Nanobody variants against a DUF2969 family protein

The surface that the nanobody covered on this DUF2969 family protein ran along the C-terminal helix and took in the lysine-rich N-terminal segment and parts of the neighbouring strands. All structures and binding effects here were computed, and would need confirming by experiment.

Target sequence: MSKKNKAVEVDIIETDRHKGDQVDLEVKVKKKTIGQIQKKPGQNQVSALMSSGKKRQVKSVDEAIQAIIAEYNLHDL

Starting nanobody: QLQLVESGGGLVQAGGSMRLSCAASRNIDYVAWGWHRQAPGKQRELVAKIVIWVTYYADSVKGRFTISRDNTKNTVYLQMNSLKVEDTAVYYCAAKHVYEEESYWGQGTQVTVSS

Structure prediction before any mutation:
């Protein structure tokens, strides 16, 4: 009997710093923070802080979310 | 849900080249790919992986192997150059969707490098 592959549960949470043009988000899986996303006003790039502790500059919030989840979920591939 | 079929393995002389293919049963968007190998009596080891935009290689294959993907064919490749006898193994294709908890694996293809 084949087993269905379950979706990874992801929540995106705005922090108190998230306001106006300032982007400040936490990415959570199973209620554990696995990364942060920051974009300061006037910057073209978005900073993604990975679960590994590495920071990566990307072009959008969507790209940052995907990178954070990918590093968290795909490390054991 | 996702089936992977490896092909392209076989016998090759040391110093030679070979390309492995991994055909996926459906669209491969948002999927990371890996090639692993297992030699007789050894643990399976990662050879190469492509995670969205970034490639990673085992130290033992850096500069000799290249992983690539062709989304129009739902296929991932492993180009193996300057092959060594130590590269002899069963090569497995693996895939993991960014938003799914479990990986998918193929059944493997044998690569044998003779001196």
């Amino acid at each position: 009997m084949s087993k269905k592959n379950k979706a990874v549960e992801v929540d995106i949470i705005e922090t108190d710093r998230h306001k106006g043009d300032q982007v400040d988000l936490e990415v959570k899986v199973k209620k554990k923070t696995i990364g942060q996303i920051q974009k300061k006003p006037g910057q073209n790039q978005v900073s993604a802080l990975m679960s590994s502790g590495k920071k990566r500059q990307v072009k959008s919030v969507d790209e940052a979310i995907q990178a954070i989840i990918a590093e968290y979920n795909l490390h054991d591939l | 849900q996702l089936q992977l079929v490896e092909s392209g393995g076989g016998l090759v002389q040391a110093g030679g080249s070979m390309r492995l293919s991994c055909a996926a049963s459906r669209n491969i968007d948002y999927v990371a790919w890996g090639w692993h190998r297992q030699a007789p009596g050894k643990q399976r080891e990662l050879v190469a992986k492509i995670v969205i935009w970034v490639t990673y290689y085992a130290d033992s294959v850096k500069g000799r192997f290249t992983i690539s993907r062709d989304n129009t064919k739902n296929t991932v490749y492993l180009q193996m150059n300057s092959l060594k006898v130590e590269d002899t193994a069963v090569y497995y294709c693996a895939a993991k969707h960014v938003y799914e908890e479990e990986s998918y694996w193929g059944q493997g293809t044998q690569v044998t490098v003779s001196s």

Numbering is sequential along each chain and follows no antibody scheme. In the starting model, the binder's CDR1 and CDR2 loops lay mainly against the helix, while CDR3 spanned the helix and target residues Asn5 to Val8. Each mutant was compared with its parent, the best design up to that point.

The bottom line on K96A was far poorer predicted binding. In the parent, Lys96 of CDR3 hydrogen-bonded to target Asn73, rested against Leu74 and formed a salt bridge with Asp76. Alanine has neither the reach nor the charge for this, and the mutant could not be placed reliably on the target.

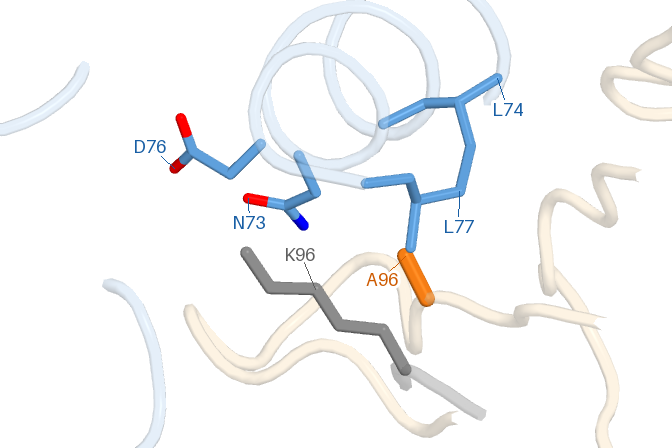
K96A beside target Asn73, Leu74 and Asp76, with the old side chain gray, the new one orange and target residues blue. Only one of the repeated predictions is pictured each time, with dashes for its possible hydrogen bonds; the text counts only contacts that most of the models share.

K96T+H97V appeared to leave predicted affinity far lower. Binder His97 had held target Asn73 through its backbone, which valine could in principle also do, whereas threonine could not replace the Lys96 salt bridge. No dependable pose emerged, and the lost lysine was the likelier cause.

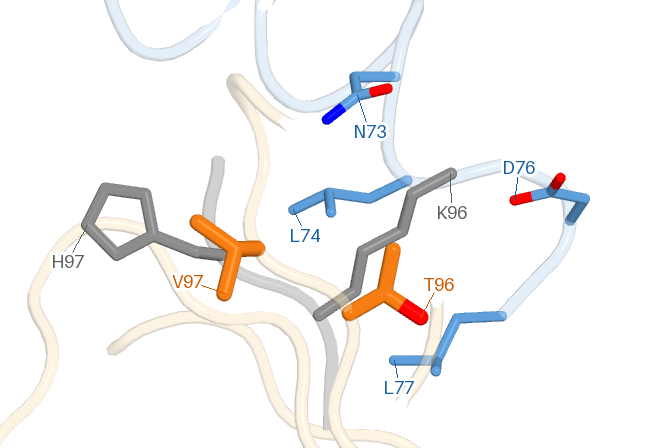
K96T+H97V laid onto the parent's pose, near target Asn73, Leu74 and Asp76.

With K96S+V98M+E100A, the binder was expected to bind far less avidly. Besides removing the lysine, these CDR3 swaps replaced a compact valine lying on target Ile69, Ala70 and Leu74, and a glutamate hydrogen-bonded to target Asn5. The modelled complex was too uncertain to apportion the damage.

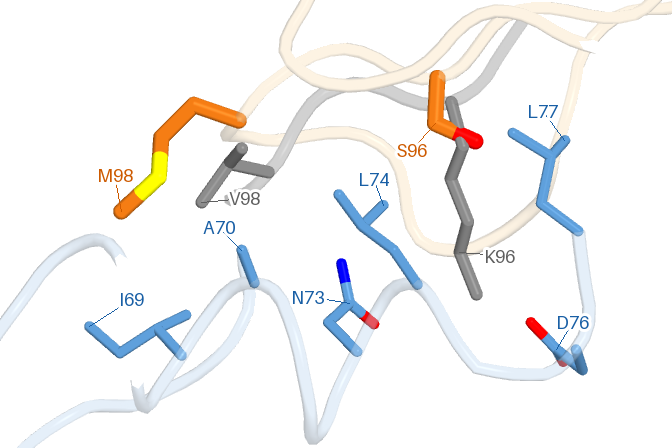
V98M and K96S laid onto the parent's pose, near target Ile69, Ala70, Asn73 and Asp76.

V51A+V98A against the parent gave the predicted advantage to the parent. Both valines had touched target Leu74. Ala51 in CDR2 kept that contact and added target Ala70 and Glu71, but binder Ala98 retained only Ile69 and lost its backbone bond to Asn73. Thinner hydrophobic cover of the helix was a plausible cause.

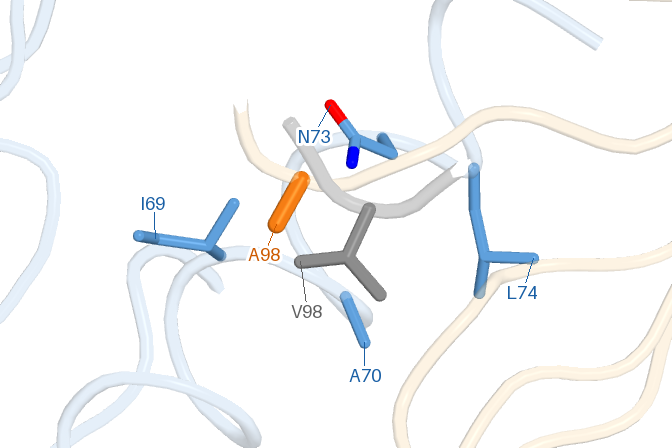
V98A beside target Ile69, Ala70, Asn73 and Leu74.

With W33M installed, the nanobody was predicted to be a superior binder, and it became the parent. This CDR1 position only grazed target Leu77 before and after the swap. Elsewhere, binder Gln1 gained a hydrogen bond to the backbone of target Lys3, and binder Tyr104 settled against Asn5. The local contacts did not explain the gain.

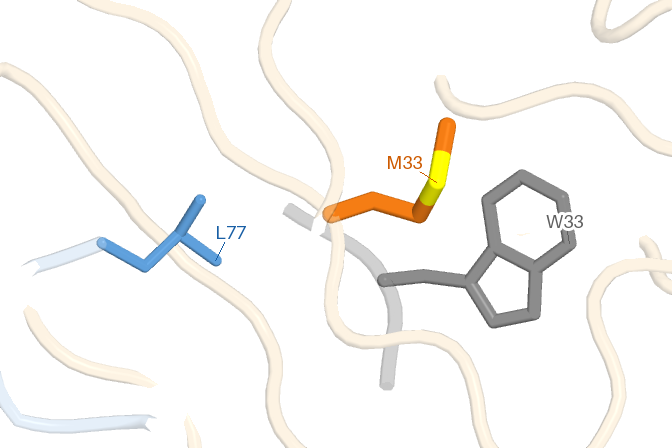
W33M beside target Leu77.

With E101R+E102D+Y104F in place, modelled binding was far worse than the parent's. All three CDR3 residues had gripped the N-terminal segment, with Glu101 pairing backbone to backbone with target Lys6 and also forming a salt bridge to target Lys30. No reliable pose remained. Arginine may have been repelled by these lysines, and phenylalanine lacks tyrosine's hydroxyl for bonding to target Asn5.

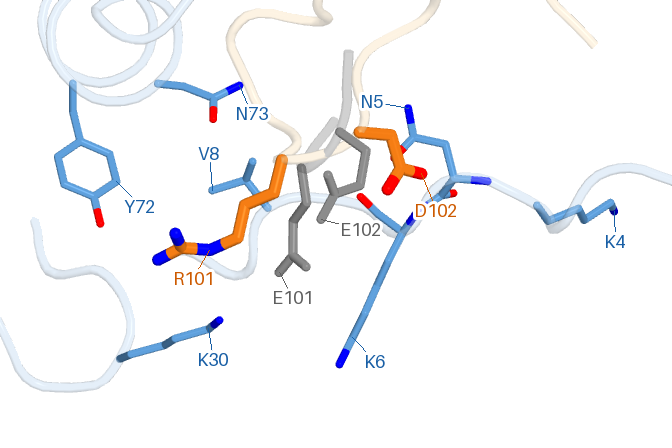
E101R and E102D laid onto the parent's pose, near target Asn5, Lys6 and Lys30.

For V51F+A95W, the verdict was much poorer predicted binding. Binder Val51 had sat against target Leu74, while Ala95 in CDR3 only brushed Leu77. Two large aromatic rings may have crowded the interface or the nanobody's own fold, though the model was too uncertain to show either.

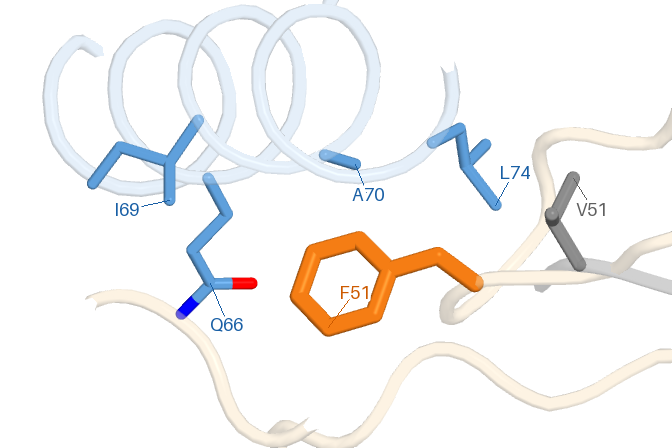
V51F beside target Gln66, Ile69, Ala70 and Leu74.

It seemed that E102T left computed affinity much lower. Binder Glu102 had made a backbone hydrogen bond to target Asn5, whereas threonine merely skimmed Lys4, Asn5 and Lys6. The contacts that binder Gln1 and Tyr104 had gained also disappeared. Losing a negative charge beside the target's lysines, or adding a branch close to the backbone, may have loosened this end of CDR3.

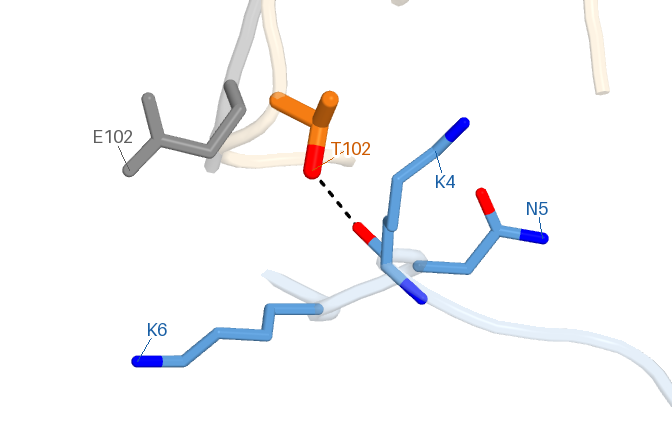
E102T beside target Lys4, Asn5 and Lys6.

With W53G+E102D, the binder was predicted to bind about as before, and the parent stayed. Trp53 in CDR2 had leaned on target Arg56; glycine made no lasting contact, although binder Ile52 picked up Ala70. Binder Asp102 preserved the backbone bond to target Asn5. Unless opposing effects cancelled, the tryptophan was dispensable and a shorter acid served at position 102.

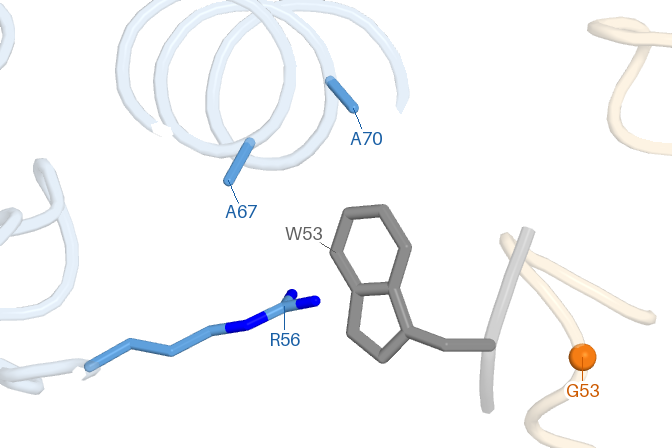
W53G beside target Arg56, Ala67 and Ala70.

Between E101P and the parent, predicted binding favored the parent by a wide margin. Proline lacks the amide hydrogen used in backbone pairing, such as binder Glu101 had with target Lys6, and it cannot form the salt bridge to target Lys30. Either loss could explain why no credible pose was found.

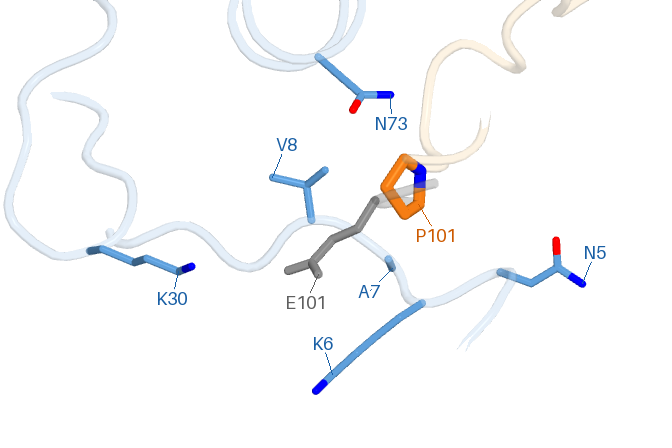
E101P beside target Asn5, Lys6, Val8 and Lys30.

Carrying K49W+H97T+E101N, the nanobody was modelled as a far inferior binder. Lys49 in CDR2 had bonded to the backbone of target His75, and binder His97 to Asn73, while Glu101 had supplied the charge facing target Lys30. The swaps thus altered both halves of the site together, and with no trustworthy pose none could be singled out.

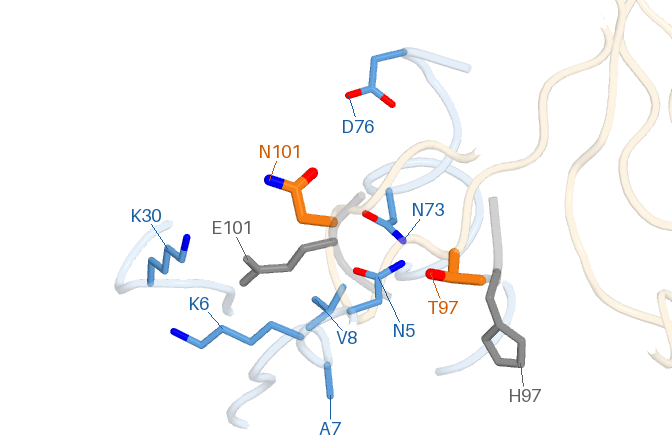
E101N and H97T laid onto the parent's pose, near target Lys6, Lys30 and Asn73.

With K96G in place, the target was predicted to be engaged far less well. Glycine removed the side chain that had reached target Asn73, Leu74 and Asp76, and the binder found no settled position. Since alanine had fared similarly, the missing lysine was a better explanation than glycine's flexibility alone.

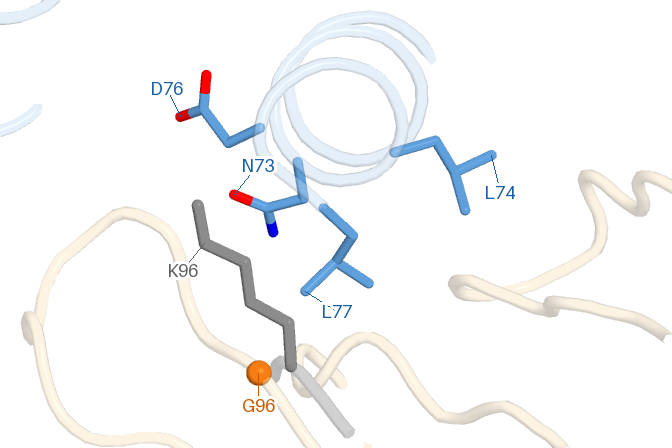
K96G beside target Asn73, Leu74, Asp76 and Leu77.

The upshot of G34Y+V98I+Y104N was far poorer computed binding. Tyr34 in CDR1 pressed on target Leu77, which glycine had scarcely reached, and binder Ile98 added Gln66. However, binder Asn104 gave up the tyrosine's hold on target Asn5, Lys96 lost its salt bridge to Asp76, and Lys49 lost its bond to His75. The added packing apparently did not make up for these polar contacts.

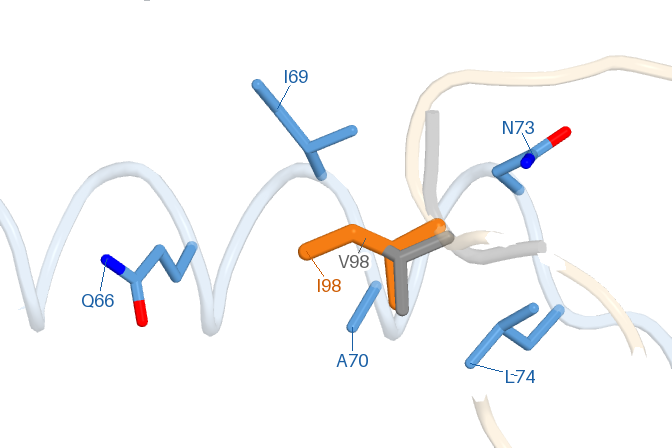
V98I beside target Gln66, Ala70, Asn73 and Leu74.

Y99V+E101R looked to leave predicted affinity far lower. Binder Tyr99 had paired its backbone with target Val8 and rested on Ile69, linking strand and helix. Valine offered less surface for that role, and arginine again reversed the charge facing target Lys30. The mutant had no well-defined pose, and either swap could have been responsible.

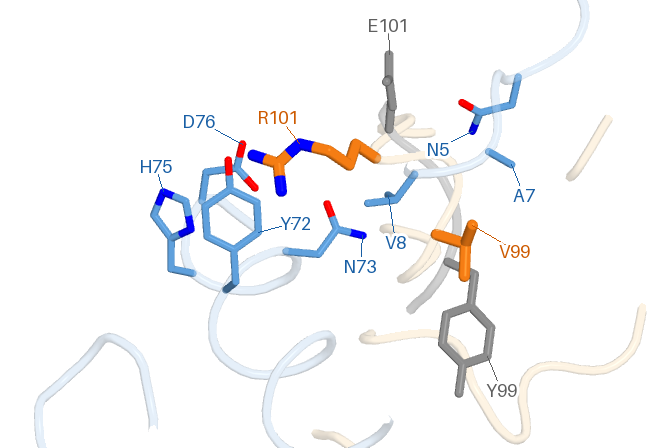
Y99V+E101R laid onto the parent's pose, near target Asn5, Val8 and Asn73.

With Y30L+Y56E, the binder was expected to bind more avidly, and both swaps joined W33M in the parent. Leu30 in CDR1 hardly reached target Gln66, on which the tyrosine had rested, and position 56 in CDR2 made no persistent contact in either form. The contacts did not account for the gain, although extra negative charge might have suited this lysine-rich target.

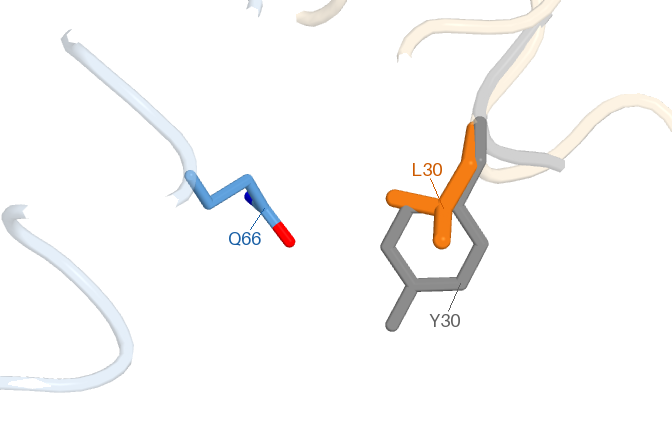
Y30L beside target Gln66.

V98I+Y99I+E102T against the parent gave a large predicted advantage to the parent. These CDR3 positions had held target Ile69, Ala70 and Asn73 on the helix, along with Val8 and Asn5, and the mutant could not be positioned with confidence. E102T had been costly alone, so the effect of the isoleucines remained unclear.

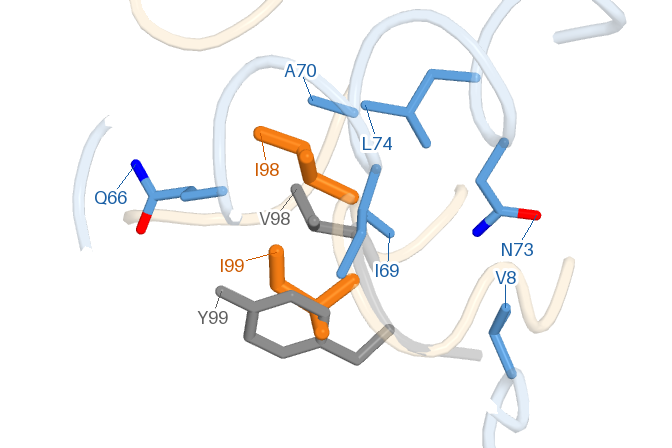
V98I and Y99I laid onto the parent's pose, near target Val8, Ile69, Ala70 and Asn73.

With L30Y installed, the nanobody was predicted to be an inferior binder, and leucine stayed. The restored tyrosine again lay on target Gln66, while the hydrogen bond from binder Lys49 moved from the backbone of target His75 to that of Leu74. This isolated leucine as the preferred residue in this parent, for reasons the contacts left unclear.

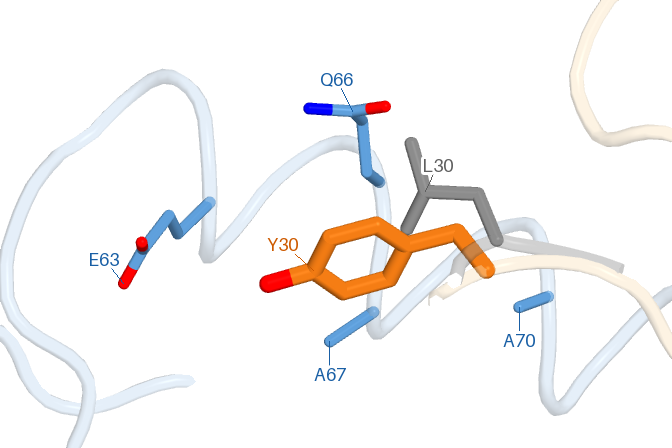
L30Y, with the parent laid onto the new pose, near target Glu63, Gln66, Ala67 and Ala70.

With L30Y+W53D+H97A in place, the target was predicted to be engaged better, and all three swaps were kept. Binder Asp53 formed salt bridges with target Lys54 and Arg56, where tryptophan had only leaned on the arginine. Binder Tyr30 now covered target Gln66, Ala67 and Ala70. Binder Ala97 retained the backbone bond to Asn73, although Lys96 lost its hydrogen bonds to that residue. The new charge pairing was a plausible source of the gain, but no mutant isolated it.

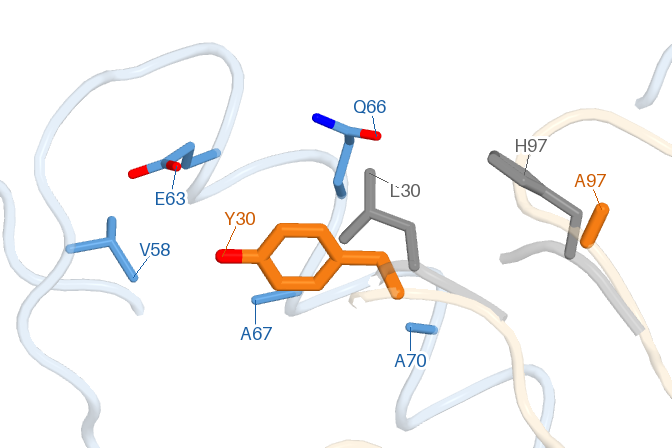
L30Y and H97A, with the parent laid onto the new pose, near target Gln66, Ala67 and Ala70.

This mutant was the best overall, with predicted binding far better than the starting nanobody's and a confidently modelled interface. It differed from the start by W33M+W53D+Y56E+H97A, position 30 having returned to tyrosine.

Final nanobody: QLQLVESGGGLVQAGGSMRLSCAASRNIDYVAMGWHRQAPGKQRELVAKIVIDVTEYADSVKGRFTISRDNTKNTVYLQMNSLKVEDTAVYYCAAKAVYEEESYWGQGTQVTVSS

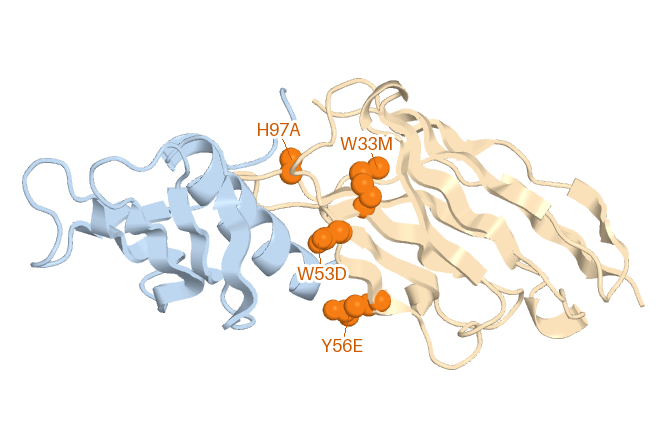
The whole final complex, with the target pale blue, the binder pale orange and side chains that differ from the start as orange spheres.

Taken together, the predictions favored a binder whose CDR3 held both the end of the helix and the N-terminal segment. That meant lysine at binder position 96, beside target Asn73 and Asp76, glutamate at 101, facing target Lys6 and Lys30, and an acidic residue at 102. Binder Val98 and Tyr99 supplied hydrophobic cover around target Ile69, and Glu100 and Tyr104 bonded to Asn5, although these four were changed only in combinations. Position 97 worked through its backbone and accepted alanine.

Outside CDR3, the favored design kept a compact valine at 51 and lysine at 49 against target Leu74, and placed aspartate at 53 opposite target Lys54 and Arg56. Methionine was preferred to tryptophan at 33, while the choice at 30 and the separate value of binder Glu56 remained unsettled. The predictions argued most directly against shortening Lys96 and against proline at 101 or threonine at 102. On the weaker evidence of combined swaps, they also discouraged a positive or neutral residue at 101 and bulky aromatics at 34, 49, 51 and 95.